# An antibody Fv against bacterial steroid delta-isomerase

## The starting design and how it sits

The starting design is an antibody Fv that lies across a helix and the neighbouring loops and strands of a bacterial steroid delta-isomerase. None of these binders has been made or assayed, so every structure and every effect on binding is a prediction.

Target: MDNTHKIATVHKYVEAFANSDIQLIREIYAEDAVVEDPVGSEPHVGIDAVVRFYEGAFATGARLALTGDVRCAGNAAAFPFKVIMEGIDISPIDVFEFNDAGKVVKMKAYWGG

Starting design: VH: EVQLQESGPSLVKPSQTLSLTCSVTGDVSKVNDLSWIRKFPGNKLEYMGYITNADLTGYHPSLKSRISITRDTSKNQHYLQLSSVTTEDTATYYCANGSLSYWGEGTLVTVSA VL: DIVLTQSPATLSVTPGDSVSLSCRASQSVELALHWYQQKSHESPRLLIKYASELESGIPSRFSGSGSGTDFTLSINSVETEDFGMYFCQQSIEVLPTFGGGTKLEIK

Computed backbone of the complex, before any changes:
Amino acid sequence: MDNTHKIATVHKYVEAFANSDIQLIREIYAEDAVVEDPVGSEPHVGIDAVVRFYEGAFATGARLALTGDVRCAGNAAAFPFKVIMEGIDISPIDVFEFNDAGKVVKMKAYWGG
Amino acid sequence: EVQLQESGPSLVKPSQTLSLTCSVTGDVSKVNDLSWIRKFPGNKLEYMGYITNADLTGYHPSLKSRISITRDTSKNQHYLQLSSVTTEDTATYYCANGSLSYWGEGTLVTVSA
Amino acid sequence: DIVLTQSPATLSVTPGDSVSLSCRASQSVELALHWYQQKSHESPRLLIKYASELESGIPSRFSGSGSGTDFTLSINSVETEDFGMYFCQQSIEVLPTFGGGTKLEIK
Repeated sequence: MDNTHKIATVHKYVEAFANSDIQLIREIYAEDAVVEDPVGSEPHVGIDAVVRFYEGAFATGARLALTGDVRCAGNAAAFPFKVIMEGIDISPIDVFEFNDAGKVVKMKAYWGG
Repeated sequence: EVQLQESGPSLVKPSQTLSLTCSVTGDVSKVNDLSWIRKFPGNKLEYMGYITNADLTGYHPSLKSRISITRDTSKNQHYLQLSSVTTEDTATYYCANGSLSYWGEGTLVTVSA
Repeated sequence: DIVLTQSPATLSVTPGDSVSLSCRASQSVELALHWYQQKSHESPRLLIKYASELESGIPSRFSGSGSGTDFTLSINSVETEDFGMYFCQQSIEVLPTFGGGTKLEIK
């Protein structure tokens, strides 16, 4: 998997929050994607559940700001960021795992302790 | 197809408040968050600020004391107010979606005595 | 603020020439760098997203390259409709910034 694609996908994810762009979320994730956010919570299984999760996130008006470089290994990318929203002080690390088609098939968000 | 169009007075006197409206028509789903950008004489572009679908705003630091971005979702309209203008605020003002992929036609505002 | 420095400020060419426009960032923007064209009396038009991804409907003579701090917009065989201003824009920060522009003009 090309690191350029993985890094670009992370930046597209951040930009989806910049315009509350649910269609871009659909383009990023695989049909069978699983999102665990935070790790340890009930996962969102399949693209319809993933979309519902991000619709909820976008309704808060949150923006994301990367706080360090995207780190790539194998078919994965990990990135640190800060959630920009009133009353929230969260600095997660997310990990994207990509399938052979270059779509995110698994996402784990590390925050919440 | 989405259209954004700026409207408001083309001439504003120094010390007054510049007030502009951005009207979104057509496929309004393409514009969720709204940005204001201005282009000075000499072709310098400045990102002024944004408003999200949750009414959260972010403003350029140099403008924070003078700028207000608001919206009326029932009219698909967004508003820019810039107080205490000087001749240095003469510019073409644009609205755009959050990801800056759809832009209005722009409106020239001249600040002159 | 991340400062984007574009060079040259003006580029005078004959149709058919191939050209490259430079954008340098004051700190890494990774791939979050985008290119716009703006002709007289028009709004900016997005050409290239994420350093190298050609926007739908943009001619293939346009291409982009680079990452981190150094980026290039290339136009292979300039056509008469290509003359105008070109801007880069970073989106790595919540508040984006733009480069100062390169004017592409007929020689």

Residues are numbered sequentially along each chain, not by an antibody numbering scheme.

The light chain covers the target's N-terminal helix. Light-chain Leu31 rests on target Thr4, Ile7 and Ala8, while light-chain Glu30, Ala32, Tyr50 and Ile92 surround target His11. Light-chain Tyr50 also hydrogen-bonds to target Glu15, and light-chain Glu53 pairs with target Lys12.

The heavy chain meets the end of that helix, target Ala18 to Ser20, through CDR-H1 and CDR-H3. Its CDR-H2 lies against target Thr60, Gly61 and Arg63, and heavy-chain Asp33 forms a salt bridge with that arginine.

Each mutant is compared with the incumbent, the best design up to that point, from which it is made.

## CDR-L1 and CDR-H2, on either side of the site

Light-chain V29K is strongly disfavored by the calculation. Val29 only grazes target His11, and with lysine there the complex has no reliable pose. Lost contacts can hardly explain this. The valine may support the shape of CDR-L1, a job for which a long, charged side chain is poorly suited.

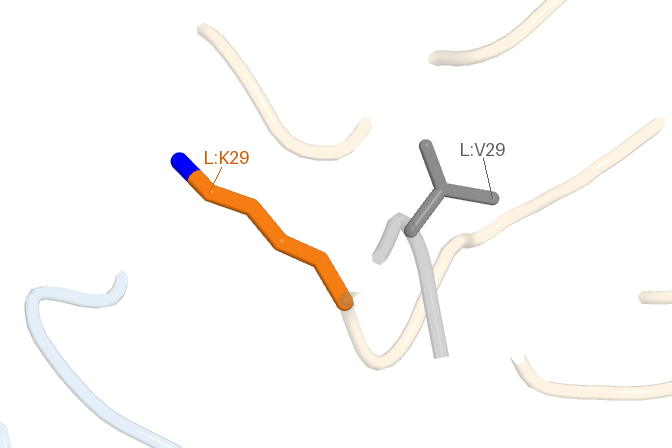
Light-chain V29K is laid onto the earlier pose, with the old side chain gray and the new one orange; target residues, blue in these close-ups, are too distant to be drawn here. In every panel, a dashed line is a polar contact in that particular model; the text counts only contacts that most of the models share.

Heavy-chain L56M is superior by the score and becomes the incumbent. In CDR-H2, Leu56 packs against target Gly61. Methionine keeps that contact and also reaches target Glu86 in a nearby loop. Its longer, flexible side chain may cover this surface a little more fully.

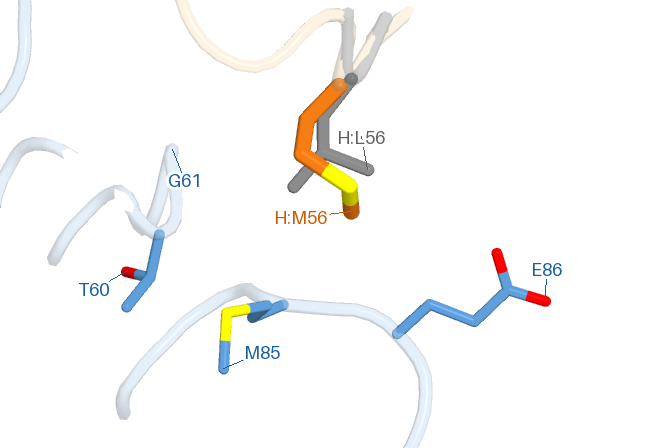
Heavy-chain L56M is shown with target Thr60, Gly61, Met85 and Glu86.

The calculation disfavors light-chain E30G. Glu30 hydrogen-bonds to target His11 and the backbone of target Val70, and packs against both, although it sits near the like charge of target Asp69. Glycine retains only a faint touch on His11. The backbone of light-chain Leu31 gains a hydrogen bond to His11, but light-chain Tyr50 loses one to the histidine's backbone. The glutamate's contacts appear to be worth more than any relief from charge repulsion.

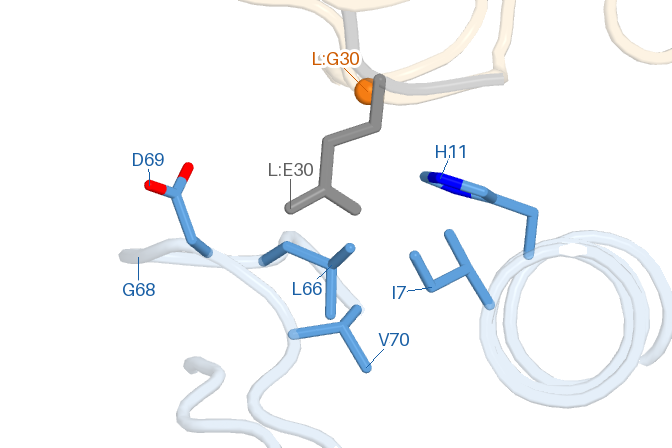
Light-chain E30G is shown with target residues including His11, Asp69 and Val70.

## Around target Arg63 and the end of the helix

Light-chain S91D is far inferior by the score. Ser91 in CDR-L3 has no stable contact with the target, whereas aspartate forms a salt bridge with target Arg63. The pose shifts, however, and the arginine loses both its bridge to heavy-chain Asp33 and its packing against heavy-chain Tyr50. The new ion pair seems to displace existing interactions instead of adding to them.

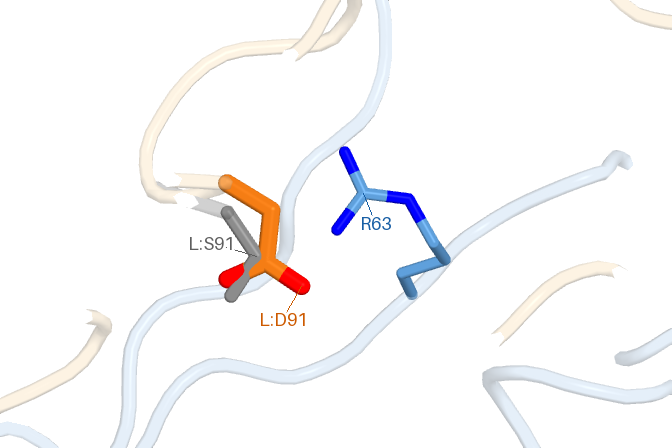
Light-chain S91D is shown with target Arg63, with the old binder laid onto the new pose.

Heavy-chain N32R+N53S+G98P is favored by the calculation, and all three substitutions are carried forward. Asn32 hydrogen-bonds to the backbone of target Asn19 and Ser20, and Asn53 to Ser20, while their replacements only brush this region. In CDR-H3, Pro98 trades the glycine's backbone hydrogen bond to target Asn19 for packing on Ala18 and Asn19.

Heavy-chain Ser99 now hydrogen-bonds to target Asn19, including through its backbone, while heavy-chain Lys30 and Asp33 lose their backbone bonds to it. Proline may stiffen CDR-H3 in a useful shape, but no substitution here is tried alone, so the gain belongs to the set.

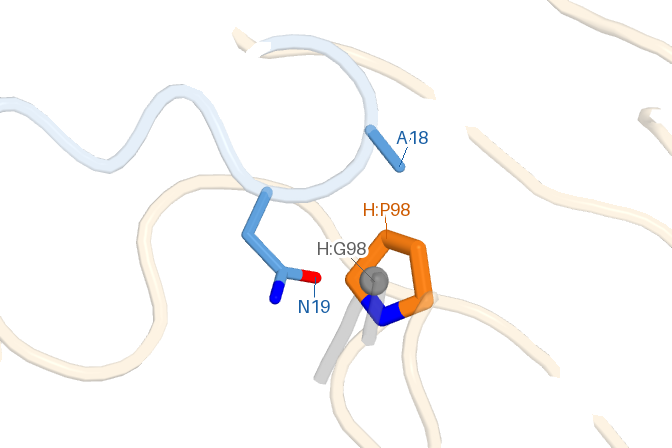
Heavy-chain G98P is shown with target Ala18 and Asn19.

Heavy-chain D33N scores as superior and gives the next incumbent. In this background, Asp33 of CDR-H1 hydrogen-bonds to target Ser20 and no longer pairs with Arg63. Asparagine keeps the Ser20 bond and adds one to the backbone of target Ala18. The end of a helix exposes carbonyl oxygens, and an amide can donate a hydrogen bond to them where a carboxylate cannot, which probably explains the gain.

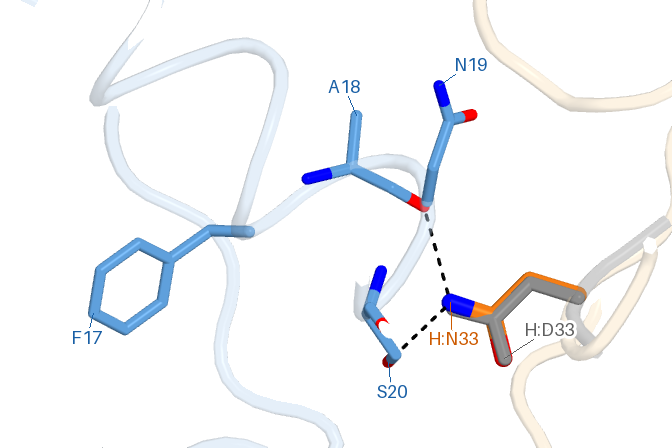
Heavy-chain D33N is shown with target Phe17, Ala18, Asn19 and Ser20.

At the same position, heavy-chain N33F is heavily disfavored. Phenylalanine can make neither of the asparagine's hydrogen bonds and packs on target Gly61 instead. The pose moves, and CDR-H2 gives up contacts with target Thr60, Gly61 and Arg63 while picking up Ala59. The site appears to suit a compact polar group much better than an aromatic ring.

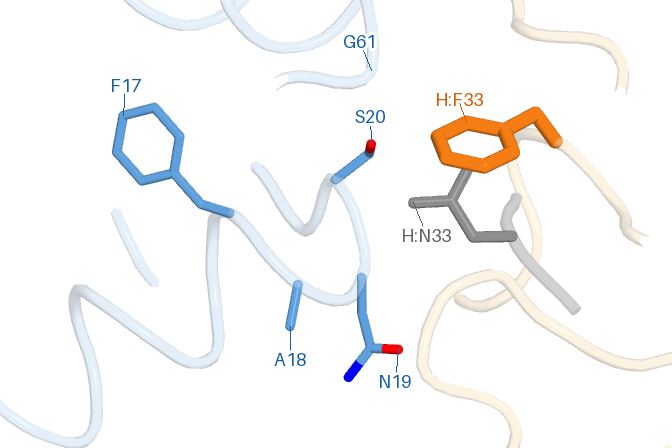
Heavy-chain N33F is shown with target Phe17 to Ser20 and Gly61.

## Packing on the helix and the target loops

Light-chain L31I leaves the score essentially unchanged, so leucine stays. Leu31 covers target Thr4, Ile7 and Ala8, and isoleucine covers Ile7, Ala8 and His11. Light-chain Ala32 and Ile92 lose their packing on His11, with Ile92 meeting target Leu66 instead. Either aliphatic shape seems adequate for this largely nonpolar patch of helix.

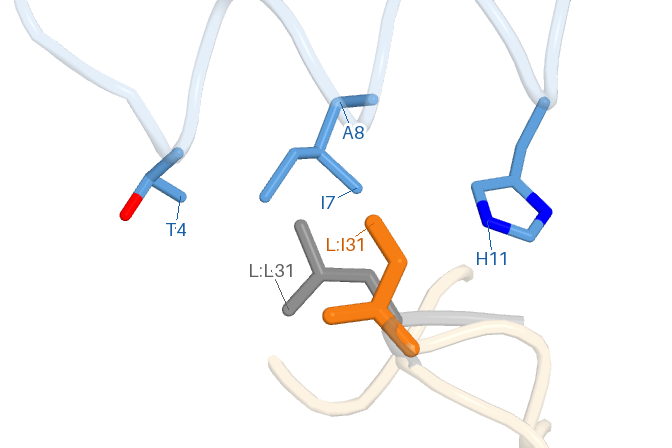
Light-chain L31I is shown with target Thr4, Ile7, Ala8 and His11.

The reversion heavy-chain M56L is neither favored nor disfavored, and methionine is retained. Met56 now packs on target Gly61, Met85 and Glu86, and leucine keeps the first two. Methionine's earlier advantage does not reappear in this background, so reaching Glu86 is not a dependable source of predicted affinity.

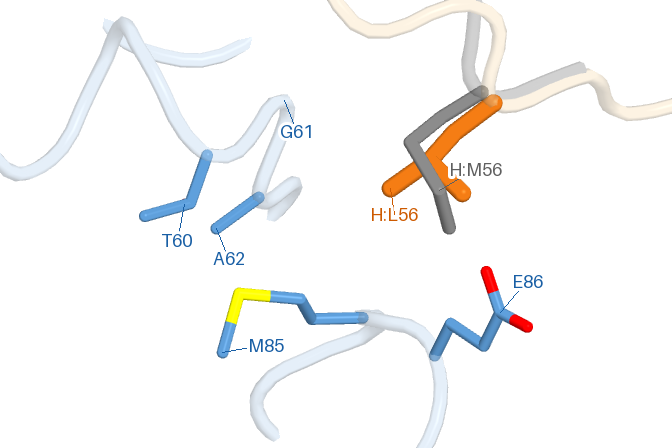
Heavy-chain M56L is shown with target residues including Gly61, Met85 and Glu86.

Heavy-chain A54S + light-chain E30T+V94W is markedly inferior by the score. Heavy-chain Ser54 hydrogen-bonds to the backbone of target Ala59, where alanine packs on Thr60. Light-chain Thr30 touches target Thr67 and loses the glutamate's bonds to His11 and Val70. Light-chain Trp94 keeps the valine's backbone hydrogen bond to target Arg63.

The pose shifts, and heavy-chain contacts with target Ser20, Gly61 and Arg63 are lost. Losing the His11 bond fits the glycine result, but any of the three substitutions could be responsible.

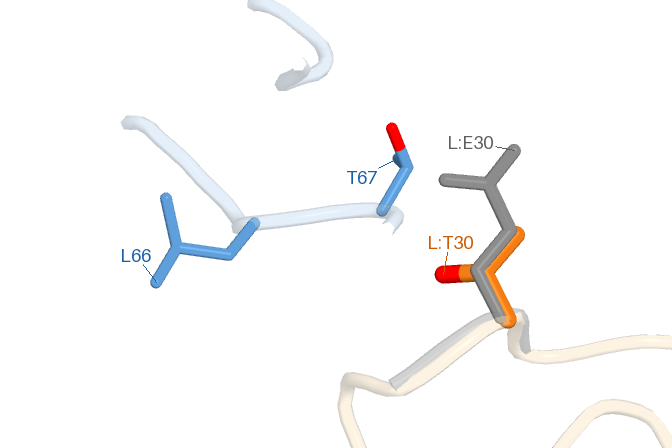
Light-chain E30T is shown with target Leu66 and Thr67, with the old binder laid onto the new pose.

## The light chain around target His11

Light-chain E30D scores level with the incumbent and is not adopted. Aspartate still hydrogen-bonds to and packs on target His11, but the shorter side chain gives up Ile7 and Val70 and no longer lies close to Asp69. Light-chain Ile92 also slips off His11. Set beside glycine, this suggests that the side-chain bond to His11 is what matters most here. Reduced repulsion may offset the other losses.

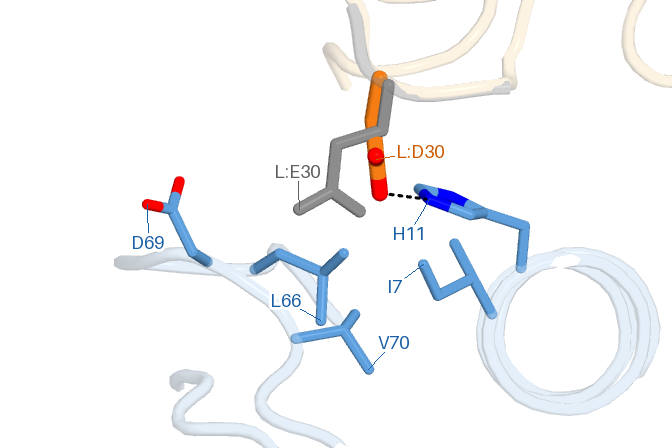
Light-chain E30D is shown with target residues including His11, Asp69 and Val70.

The calculation strongly disfavors light-chain Y50W. Tyr50 in CDR-L2 packs on target His11 and Lys12 and hydrogen-bonds to Glu15 and the His11 backbone. With tryptophan the Fv takes a different pose, the indole lying against target Val14 and Ala65. The larger ring, which lacks a hydroxyl, apparently cannot reproduce tyrosine's fit along the helix.

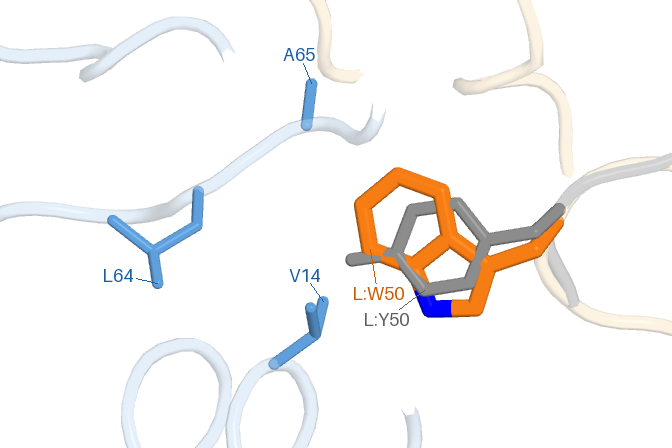
Light-chain Y50W is shown with target Val14, Leu64 and Ala65, with the old binder laid onto the new pose.

## CDR-H2 against target Gly61

Heavy-chain T52D proves far inferior by the score. Thr52 packs on target Gly61, which aspartate scarcely reaches. As the pose shifts, heavy-chain Ala54 leaves target Thr60 and heavy-chain Met56 leaves Gly61 and Met85, although heavy-chain Ser99 gains a hydrogen bond to target Glu15. Glycine presents little except backbone, so a carboxylate here would probably shed water without finding a compensating charge.

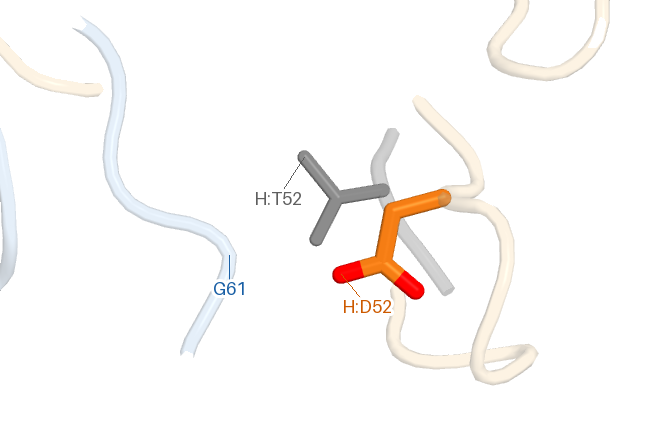
Heavy-chain T52D is shown with target Gly61.

With heavy-chain M56V, the calculation shows no real preference, and Met56 remains. Valine keeps the contact with target Gly61 but falls short of Met85 and Glu86. As with leucine, modest hydrophobic cover of Gly61 seems sufficient in this background.

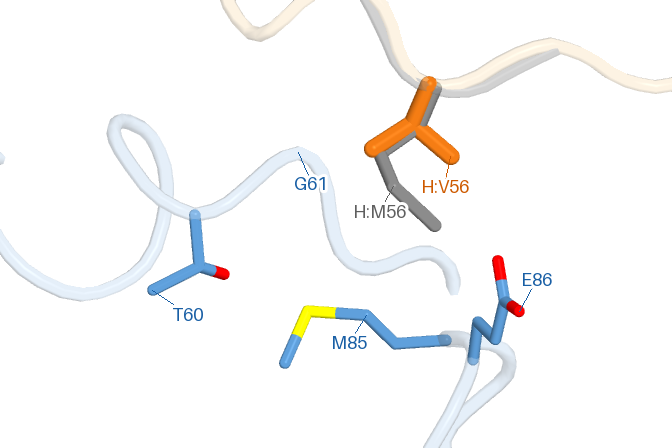
Heavy-chain M56V is shown with target Thr60, Gly61, Met85 and Glu86.

## Across both chains

Heavy-chain M56L + light-chain E30D+E53T is inferior by the score. Heavy-chain Leu56 again keeps target Gly61 and Met85, and light-chain Asp30 again holds His11. Light-chain Thr53 loses the glutamate's salt bridge to target Lys12 and makes no lasting contact. Light-chain Leu31 also loses target Ala8, and light-chain Ile92 loses His11.

Since the first two substitutions are each neutral alone, the missing salt bridge is the likeliest cause. E53T is not tried alone, however, and small losses could be adding up.

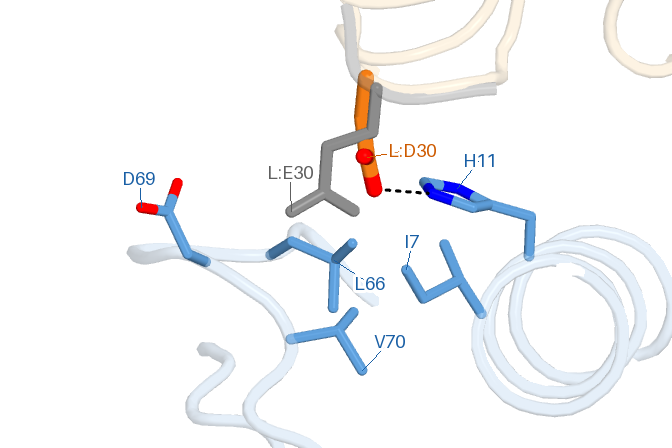
Light-chain E30D is shown in this combination with target residues including His11, Asp69 and Val70.

Heavy-chain N33S+N97S + light-chain K49R is sharply disfavored by the calculation. In the incumbent, heavy-chain Asn33 bonds to target Ala18 and Ser20, heavy-chain Asn97 grazes target Asn19, and light-chain Lys49, a framework residue, pairs with target Glu15. The mutant has no dependable pose from which to read new contacts. Serine may be too short to replace Asn33, but the three effects cannot be separated.

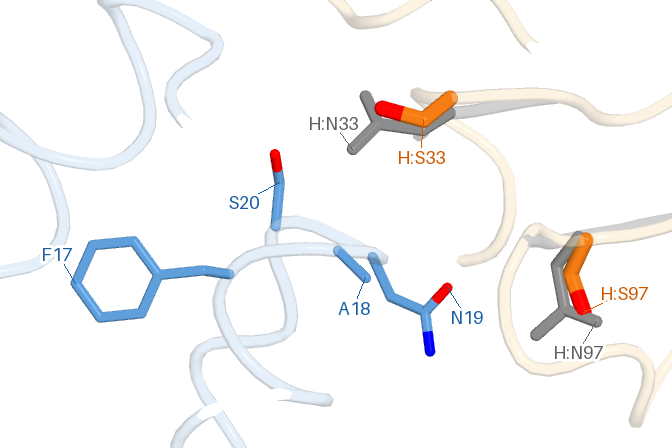
Heavy-chain N33S and N97S are shown with target Phe17 to Ser20.

The score puts heavy-chain N33I+A54Y+S99H far below the incumbent. The substitutions remove the amide that bonds to target Ala18 and Ser20, enlarge the alanine resting on Thr60, and replace the serine that contacts Glu15 and Asn19. No trustworthy pose emerges. Lost hydrogen bonds and crowding are both plausible, and neither can be singled out.

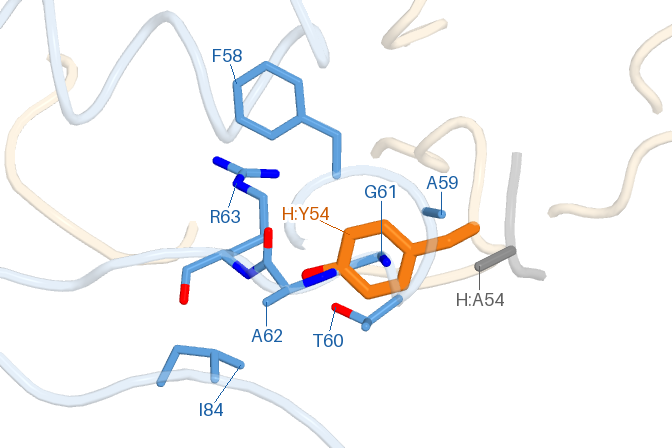
Heavy-chain A54Y is laid onto the earlier pose, with target Phe58 to Arg63 and Ile84.

## The resulting design

The best design overall carries heavy-chain N32R+D33N+N53S+L56M+G98P with the original light chain. It is far superior to the start by the score, and its interface is predicted with confidence. In this model, heavy-chain Arg32 hydrogen-bonds to the backbone of target Ser20 and forms a salt bridge with target Glu55, neither of which is evident when it is first introduced.

Final design: VH: EVQLQESGPSLVKPSQTLSLTCSVTGDVSKVRNLSWIRKFPGNKLEYMGYITSADMTGYHPSLKSRISITRDTSKNQHYLQLSSVTTEDTATYYCANPSLSYWGEGTLVTVSA VL: DIVLTQSPATLSVTPGDSVSLSCRASQSVELALHWYQQKSHESPRLLIKYASELESGIPSRFSGSGSGTDFTLSINSVETEDFGMYFCQQSIEVLPTFGGGTKLEIK

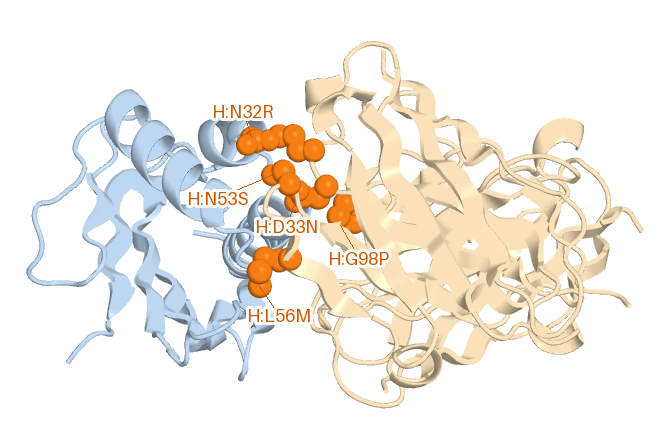
The final complex is shown with the target pale blue, the binder pale orange and the side chains that differ from the start as orange spheres.

## What this target wants from a binder

Along the N-terminal helix, the predictions favor tyrosine at light-chain 50, glutamate or aspartate at light-chain 30 to bond with target His11, and leucine or isoleucine at light-chain 31. The salt bridges from light-chain Glu53 to target Lys12 and from light-chain Lys49 to target Glu15 look worth keeping, though neither is probed alone.

At the end of the helix, they favor asparagine at heavy-chain 33, bonding to target Ala18 and Ser20. Heavy-chain Arg32, Ser53 and Pro98 are supported as a group, with heavy-chain Ser99 holding target Asn19. Against target Gly61, they favor threonine over aspartate at heavy-chain 52 and a hydrophobic residue at heavy-chain 56, where methionine, leucine and valine all serve in the improved background.

The predictions argue against bulkier rings at heavy-chain 33 and light-chain 50, glycine at light-chain 30, and new charges at light-chain 29, light-chain 91 or heavy-chain 52. Every large setback comes with a moved or uncertain pose, so a new contact is expected to help only if the rest of the interface stays seated.